Scientist: How does the starting design, a nanobody, sit on its target, a plasmid stabilization protein from Collinsella sp. An2?

Target sequence, possibly a single domain: MPCVWKRRVPSCIAPLQLRKPILRRAVSCLPGMPSVRRASVMAANVYLTQTALRERDHILSYLAESVGNVSAAASVLDDLDRLIEVLEAFPLSYRVSEDEALAARELRVAPCGRYLVLYRVIGDDVYLEHMFHGSQDYARLV

Starting nanobody: DVQLVESGGGLVQPGGSLRLSCAASESIFRFGVMAWYRQGPGEQRELVAVILTPDVIRYADSVKGRFTISRDNAKNMVYLLMSNLRPEDTAVYYCNRYSKDPWGQGTQVTVSS

In silico complex, binder last:
């Protein structure tokens, strides 16, 4: 089974904490609450697999070390954080891959700056499974 | 509001060592991008070290081999161990979330005989 980390019970993902930003719950405790309570329940859990973490770190090391561009590496992390925020709110924002093999596995392809993230939605949870440069033939690599 | 508090600066002789600490008032790190900057007299703030992930760390050429950045995520702490200090390392040192507001007050490091 793939190693995944849930916010409450990490399994085999690196200790990088993925705190799911649930809409602030202070409002959900007030009597006669309006629609805000519903917003606090809408967020999906997003996890990165061990493979996705390794591929991310390879990208970061290449940019920061080989290219010598720390700013580009930091931007990749900002882009990834922004993608995760989108997927927490709207897990189905990106379509299933048009590649037949990836589609059969229900993998979706999301842009992340110059990179692509392959992810899958299982129940209420989102699993980021791969991260590749947009120019790679990533269908053959997964 | 998130606050960053730098500490551990002081006056030290050339060749000496200092360990700077950075405390965050609450978790400000989702993916581990934290950095140390310094600003010498009349100079612009410059990047000294950055920790992108526990395995991806980079240093300015002027401090490689002498400075070590590290972090303790459980304590919301980032550190800069400075060894073999030189007069040109004299500056106010700041920790930051890679050039994002807010900035702390910094901690002064003075390397002088």
């Amino acid at each position: 089974m793939p190693c995944v980390w849930k916010r409450r019970v990490p399994s085999c993902i690196a200790p990088l904490q993925l705190r799911k930003p649930i809409l602030r719950r202070a409002v959900s405790c007030l009597p006669g609450m309006p629609s805000v309570r519903r917003a606090s329940v809408m967020a999906a859990n997003v996890y990165l697999t061990q493979t996705a973490l390794r591929e991310r770190d390879h990208i970061l090391s290449y940019l920061a070390e080989s290219v010598g561009n720390v700013s580009a590496a930091a931007s990749v992390l900002d882009d990834l954080d922004r993608l995760i925020e989108v997927l927490e709110a709207f897990p189905l924002s990106y379509r299933v891959s048009e590649d037949e093999a990836l589609a059969a596995r229900e993998l979706r392809v999301a842009p992340c700056g110059r990179y692509l993230v392959l992810y899958r939605v299982i129940g209420d949870d989102v699993y980021l499974e791969h991260m590749f440069h947009g120019s790679q033939d990533y269908a053959r690599l997964v | 509001d998130v606050q960053l508090v730098e500490s551990g600066g002081g006056l030290v002789q050339p060749g000496g060592s200092l360990r700077l600490s950075c405390a965050a008032s609450e978790s400000i790190f989702r993916f581990g991008v934290m950095a140390w900057y310094r600003q010498g007299p009349g100079e612009q703030r410059e990047l000294v070290a950055v920790i992108l992930t526990p395995d991806v760390i980079r240093y300015a050429d002027s401090v490689k081999g002498r400075f070590t950045i590290s972090r303790d995520n459980a304590k919301n702490m980032v550190y800069l161990l400075m060894s073999n200090l030189r007069p040109e390392d004299t500056a106010v040192y700041y920790c930051n979330r890679y050039s994002k507001d807010p900035w702390g007050q910094g901690t002064q490091v003075t390397v002088s005989s």

Colleague: The structures and outcomes here are all computed predictions, untested by experiment. Numbering runs sequentially along each chain, without an antibody scheme.

In CDR1, the binder's Phe31 lies against target Leu16, Asp81 and Ile84, and Val33 against Leu77. In CDR2, its Val50, Leu52, Val56 and Arg58 cover a helical surface including target Leu60, Ala64, Val70 and Ala73. In CDR3, its Tyr98 rests on target Val70, Ser71 and Ala74. Binder Arg30 and Lys100 form salt bridges with target Asp81 and Asp78, respectively.

Scientist: Every edit is to the binder, and the parent sequence means the best design so far. I claim Asp55 to Arg, in CDR2, makes a better binder. Agree or disagree?

Colleague: Agree, it is predicted to bind better, and it becomes the parent sequence. Asp55 sits near target Asp57, another negative charge. Arginine only grazes that residue, so relief of repulsion probably helps. Binder Arg30 also gains a salt bridge to target Glu85, and Thr53 reaches target Arg56.

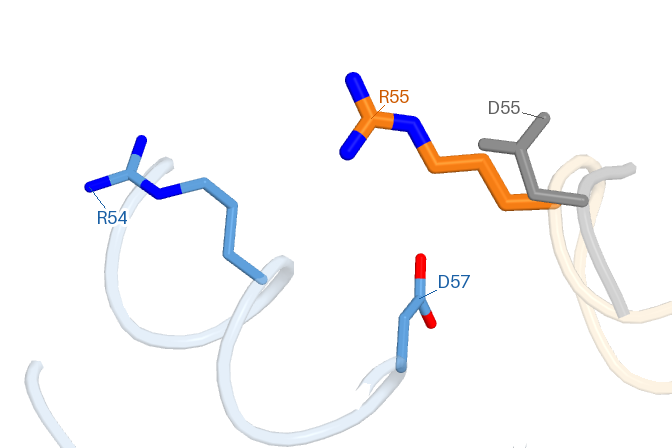
Asp55 to Arg near target Arg54 and Asp57, with the old side chain gray, the new one orange and target residues blue. In every panel, a dashed line is a polar contact in that particular model; the text follows the consensus of the predictions, so the two can differ.

Scientist: Is binding preserved with Ser27 to Ala, Leu52 to Arg, Thr53 to Val and Arg58 to Asn?

Colleague: No, predicted binding falls sharply, with no reliable placement. Leu52 normally covers target Ala73 and Leu77, a nonpolar patch ill suited to a charge, and valine cannot keep Thr53's side-chain hydrogen bonding near target Asp57. Either could matter, but neither is isolated.

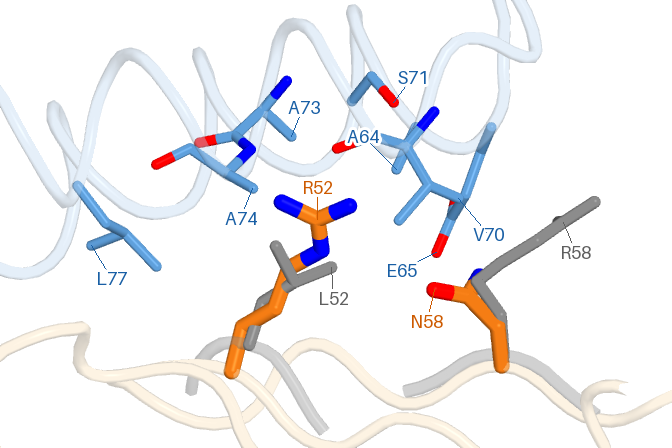
Leu52 to Arg and Arg58 to Asn, overlaid on the earlier pose near target Glu65, Ala73 and Leu77.

Scientist: Is the Arg58 to Ala variant a poorer binder?

Colleague: No, it is predicted to be equivalent, and the parent sequence stays. Arginine leans on target Glu65, while alanine just brushes Val70. The long side chain seems dispensable.

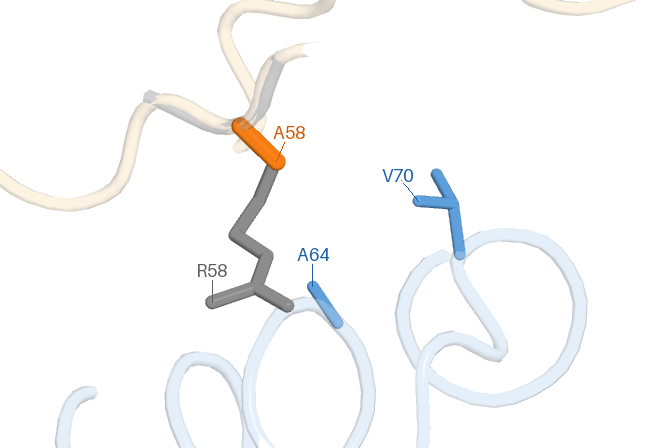
Arg58 to Ala by target Ala64 and Val70, with the old binder overlaid on the new pose.

Scientist: After Thr53 to Tyr, Arg55 to His, Val56 to Ser and Lys100 to Tyr, does it bind more or less avidly?

Colleague: Far less avidly, the prediction suggests, and its position is uncertain. The edits replace a hydrogen bond partner of target Asp57, a valine against target Leu60 and a lysine paired with target Asp78. Their separate costs are unknown.

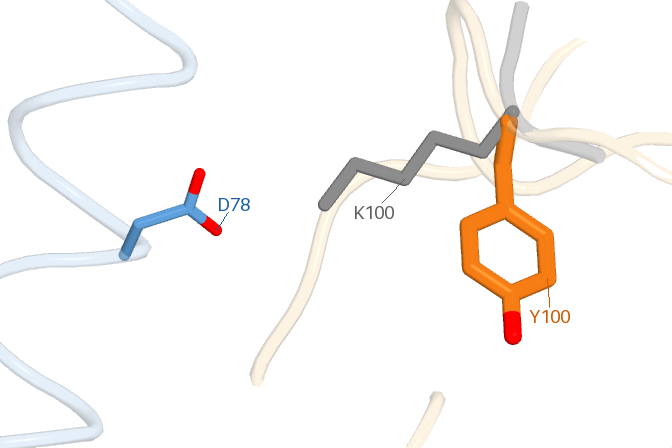
Lys100 to Tyr beside target Asp78, overlaid on the earlier pose.

Scientist: Suppose I say Gly32 to Thr, in CDR1, improves binding. Do you agree?

Colleague: I agree, it is modelled as better and is carried forward. Neither residue steadily touches the target, and binder Arg30 loses a salt bridge to target Glu88, so contacts don't explain it. Threonine might stiffen the loop.

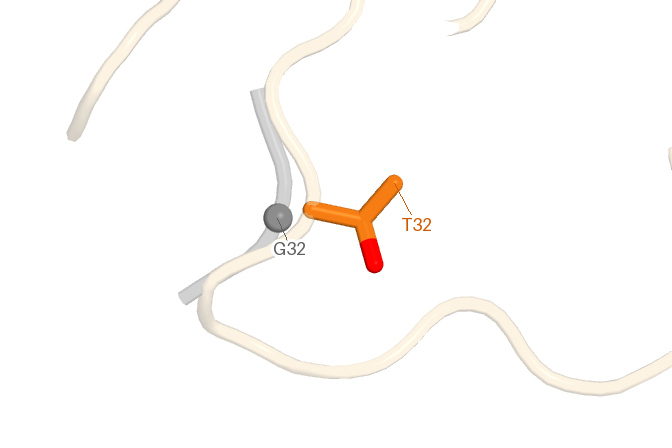
Gly32 to Thr, with no target residue near enough to draw.

Scientist: Does binding survive Tyr98 to Lys?

Colleague: No, it is predicted to be greatly reduced, with no dependable pose. Tyrosine spreads over target Val70, Ser71 and Ala74 and hydrogen-bonds to Ser71's backbone. A flexible, charged lysine presumably cannot replace that broad ring.

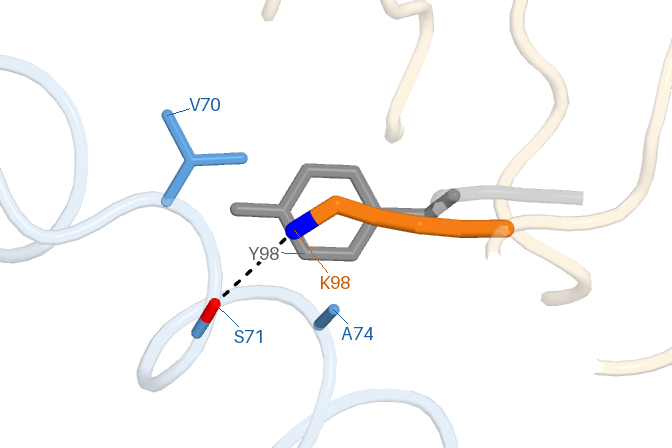
Tyr98 to Lys by target Val70, Ser71 and Ala74.

Scientist: Do Arg30 to Asn, Arg55 to Pro, Arg58 to Tyr and Tyr98 to Glu make a poorer binder?

Colleague: Yes, a much poorer one in the prediction, which cannot place it securely. Arg30 and Arg58 contact target Arg19 and Ala64, respectively, in the parent sequence. Another charge replacing Tyr98 is a plausible culprit, though proline could also distort CDR2.

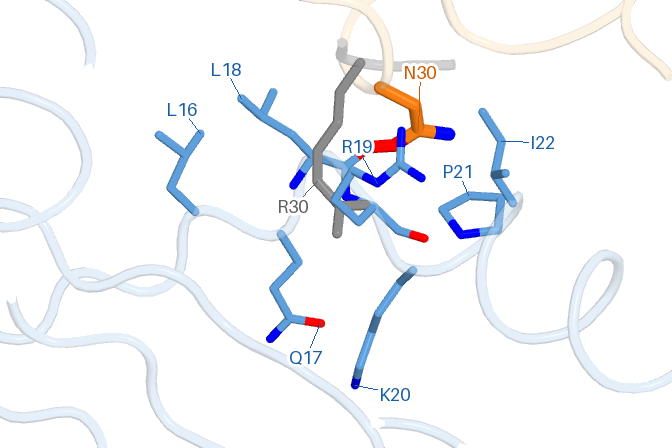
Arg30 to Asn beside target residues Leu16 through Ile22.

Scientist: With Val50 to Thr, is binding more or less avid?

Colleague: Less avid, by the prediction. Valine nestles against target Val70, which threonine hardly reaches, and binder Tyr98 loses target Ala74. The two side chains are similar in shape, so the hydroxyl probably suits this greasy spot poorly.

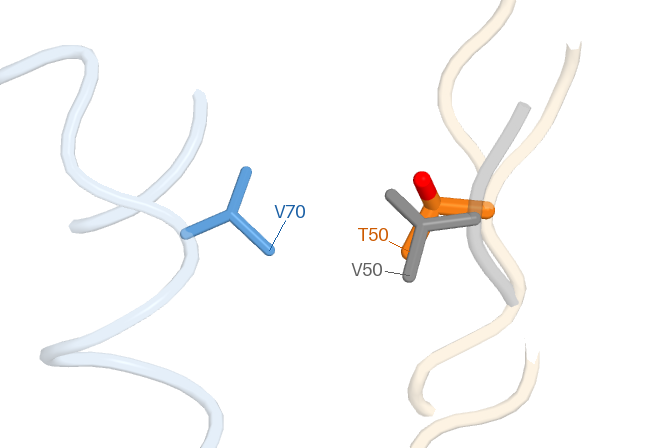
Val50 to Thr beside target Val70.

Scientist: My claim is that Phe31 to Ser with Ile57 to Met binds better. Agree?

Colleague: Disagree; it is expected to bind worse. The ring fits against target Leu80, Asp81 and Ile84, whereas serine only skims Leu77 and Asp81. Methionine adds a faint contact with target Glu65, and binder Val50 loses target Val70. Losing the ring is the likelier cause.

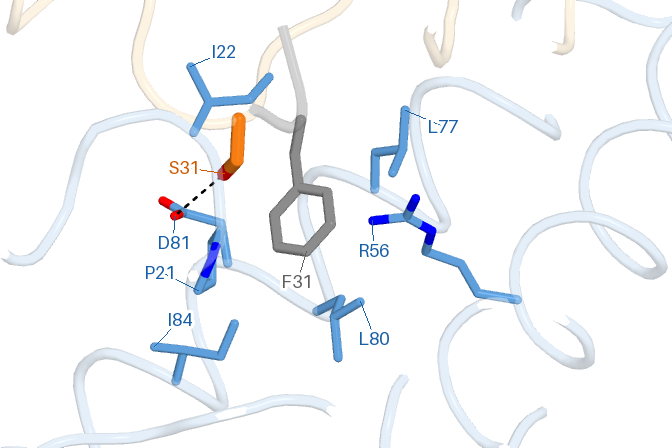
Phe31 to Ser near target Leu77, Leu80, Asp81 and Ile84.

Scientist: Is binding preserved with Arg30 to Ser, Ile57 to Met, Arg58 to Ala and Asp101 to Gly?

Colleague: Preserved and improved, the prediction says, so all four enter the parent sequence. Position 30 gives up target Arg19, position 58 loses its hydrogen bond to target Ala64's backbone, Met57 grazes target Glu65, and position 101 has no steady contact either way. These contacts don't explain the gain, and no single edit earns the credit.

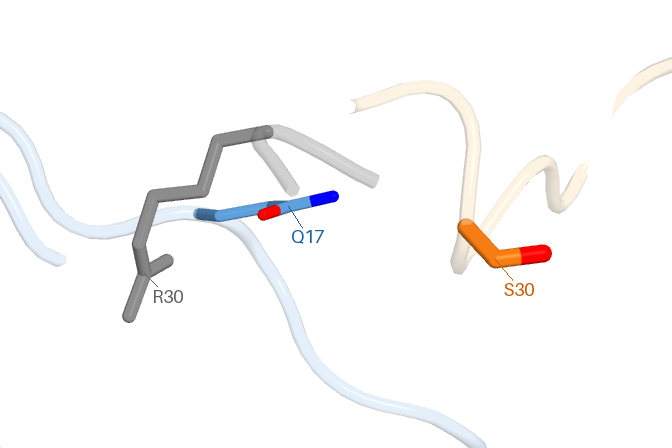
Arg30 to Ser near target Gln17, with the old binder overlaid on the new pose.

Scientist: Is the variant with Phe29 to Ser and Ser99 to Asn poorer?

Colleague: No, it is a better binder as modelled, and both edits stay. Position 29 lets go of target Arg19 and Lys20, while position 99 has no steady contact before or after. Binder Phe31 gains contact with target Leu80, Asp81 and Ile84, so CDR1 may settle more snugly.

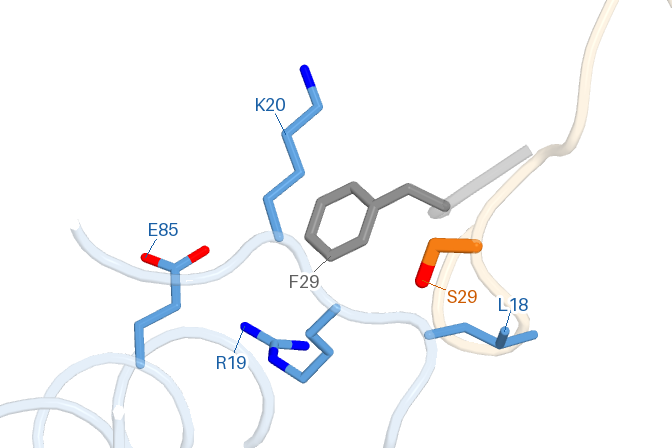
Phe29 to Ser near target Leu18, Arg19, Lys20 and Glu85.

Scientist: More or less avid after Phe31 to Leu, Thr53 to Leu, Val56 to Asp and Tyr98 to Val?

Colleague: Less avid, it seems from the prediction, and the binder docks differently. Position 31 loses its steady contacts, and position 53 its hydrogen bond to target Asp57. Binder Asp56 lands near the like-charged target Glu65, while Val98 moves to target Arg56 and Leu77. The causes can't be separated.

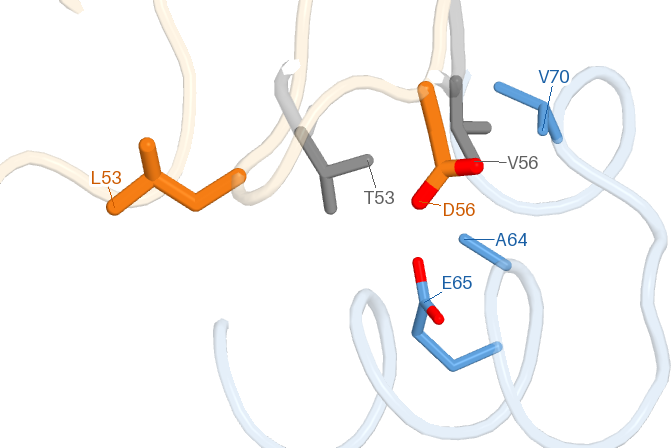
Val56 to Asp and Thr53 to Leu near target Ala64, Glu65 and Val70, with the old binder overlaid on the new pose.

Scientist: I propose that Tyr98 to Asn binds better. Agree or disagree?

Colleague: Disagree; predicted binding is worse. Asparagine scarcely reaches target Ala74 and loses the hydrogen bond to Ser71. The binder shifts, gaining a salt bridge from Lys100 to target Asp78 but pulling Phe31 off target Leu80 and Ile84. Polarity alone apparently cannot substitute for tyrosine.

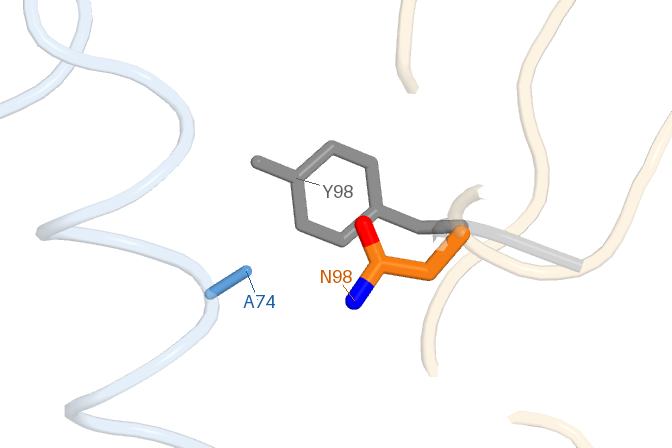
Tyr98 to Asn near target Ala74, with the old binder overlaid on the new pose.

Scientist: Does binding hold with Phe31 to Leu, Leu52 to Pro, Arg55 to Gly and Tyr98 to Trp?

Colleague: No, it drops steeply in the prediction, and the pose changes. Glycine forfeits the salt bridge Arg55 now makes with target Asp57. Leu31 moves to target Ala14 and Leu53, Pro52 to target Leu60, and Trp98 hydrogen-bonds to target Asp78. These new contacts apparently don't compensate.

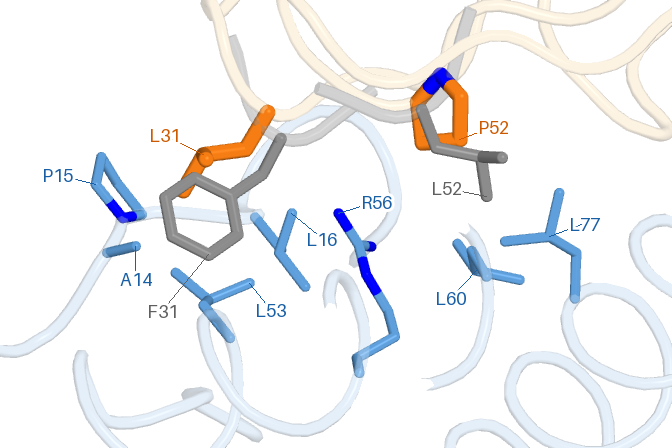
Phe31 to Leu and Leu52 to Pro near target Ala14, Leu53 and Leu60, with the old binder overlaid on the new pose.

Scientist: Does Val33 to Ile give a poorer binder?

Colleague: No, a predicted equivalent, so valine stays. Isoleucine keeps target Ala74 and adds Leu77, but binder Phe31 loses target Leu80 and Asp81, perhaps cancelling the gain.

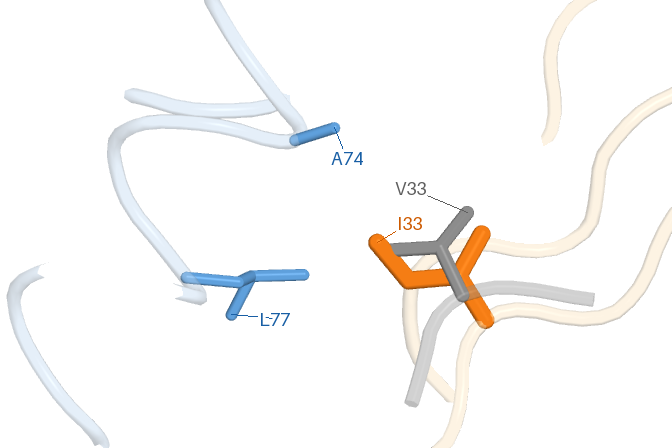
Val33 to Ile beside target Ala74 and Leu77.

Scientist: After Phe31 to Trp, does it bind more or less avidly?

Colleague: Apparently neither; modelled binding looks unchanged, and phenylalanine stays. Tryptophan keeps target Leu80 and Ile84 and trades Asp81 for Leu48, so either aromatic seems to fit.

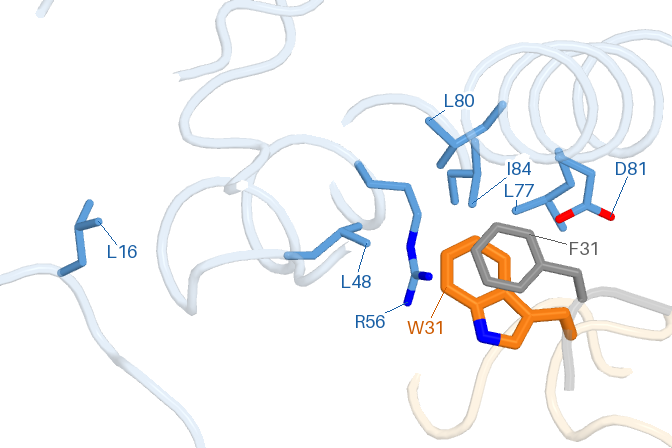
Phe31 to Trp near target Leu48, Leu80, Asp81 and Ile84.

Scientist: Which design is best overall?

Colleague: The one carrying Phe29 to Ser, Arg30 to Ser, Gly32 to Thr, Asp55 to Arg, Ile57 to Met, Arg58 to Ala, Ser99 to Asn and Asp101 to Gly. It is predicted to bind far better than the start, with a confidently modelled interface.

Its sequence is: DVQLVESGGGLVQPGGSLRLSCAASESISSFTVMAWYRQGPGEQRELVAVILTPRVMAYADSVKGRFTISRDNAKNMVYLLMSNLRPEDTAVYYCNRYNKGPWGQGTQVTVSS

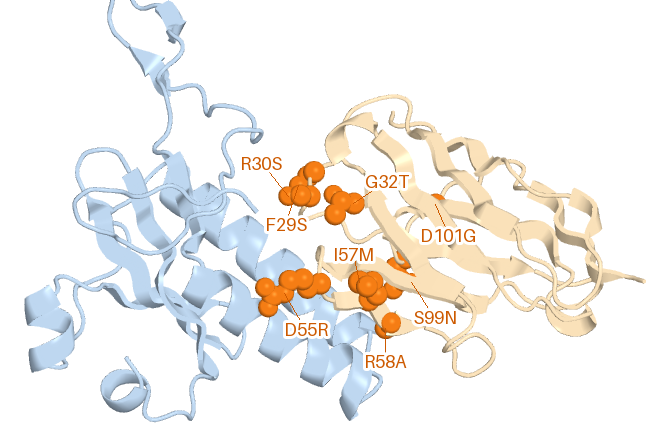
The final complex, with the target pale blue, the binder pale orange and side chains differing from the start as orange spheres.

Scientist: What does this target want from a binder?

Colleague: The predictions favor nonpolar cover for its helices: an aromatic at binder position 31 against target Leu80 and Ile84, tyrosine at 98 over target Val70, Ser71 and Ala74, and valine at 50 against target Val70. Valine or isoleucine serves at 33. Beside target Asp57, they favor arginine at 55. Binder Leu52, Val56 and the hydrogen-bonding Thr53 also carry the interface, though each is changed only alongside other edits. Positions 29, 30 and 58 can do without large side chains.

They disfavor aspartate at 55, polar threonine at 50, lysine or asparagine at 98, and probably loss of the ring at 31.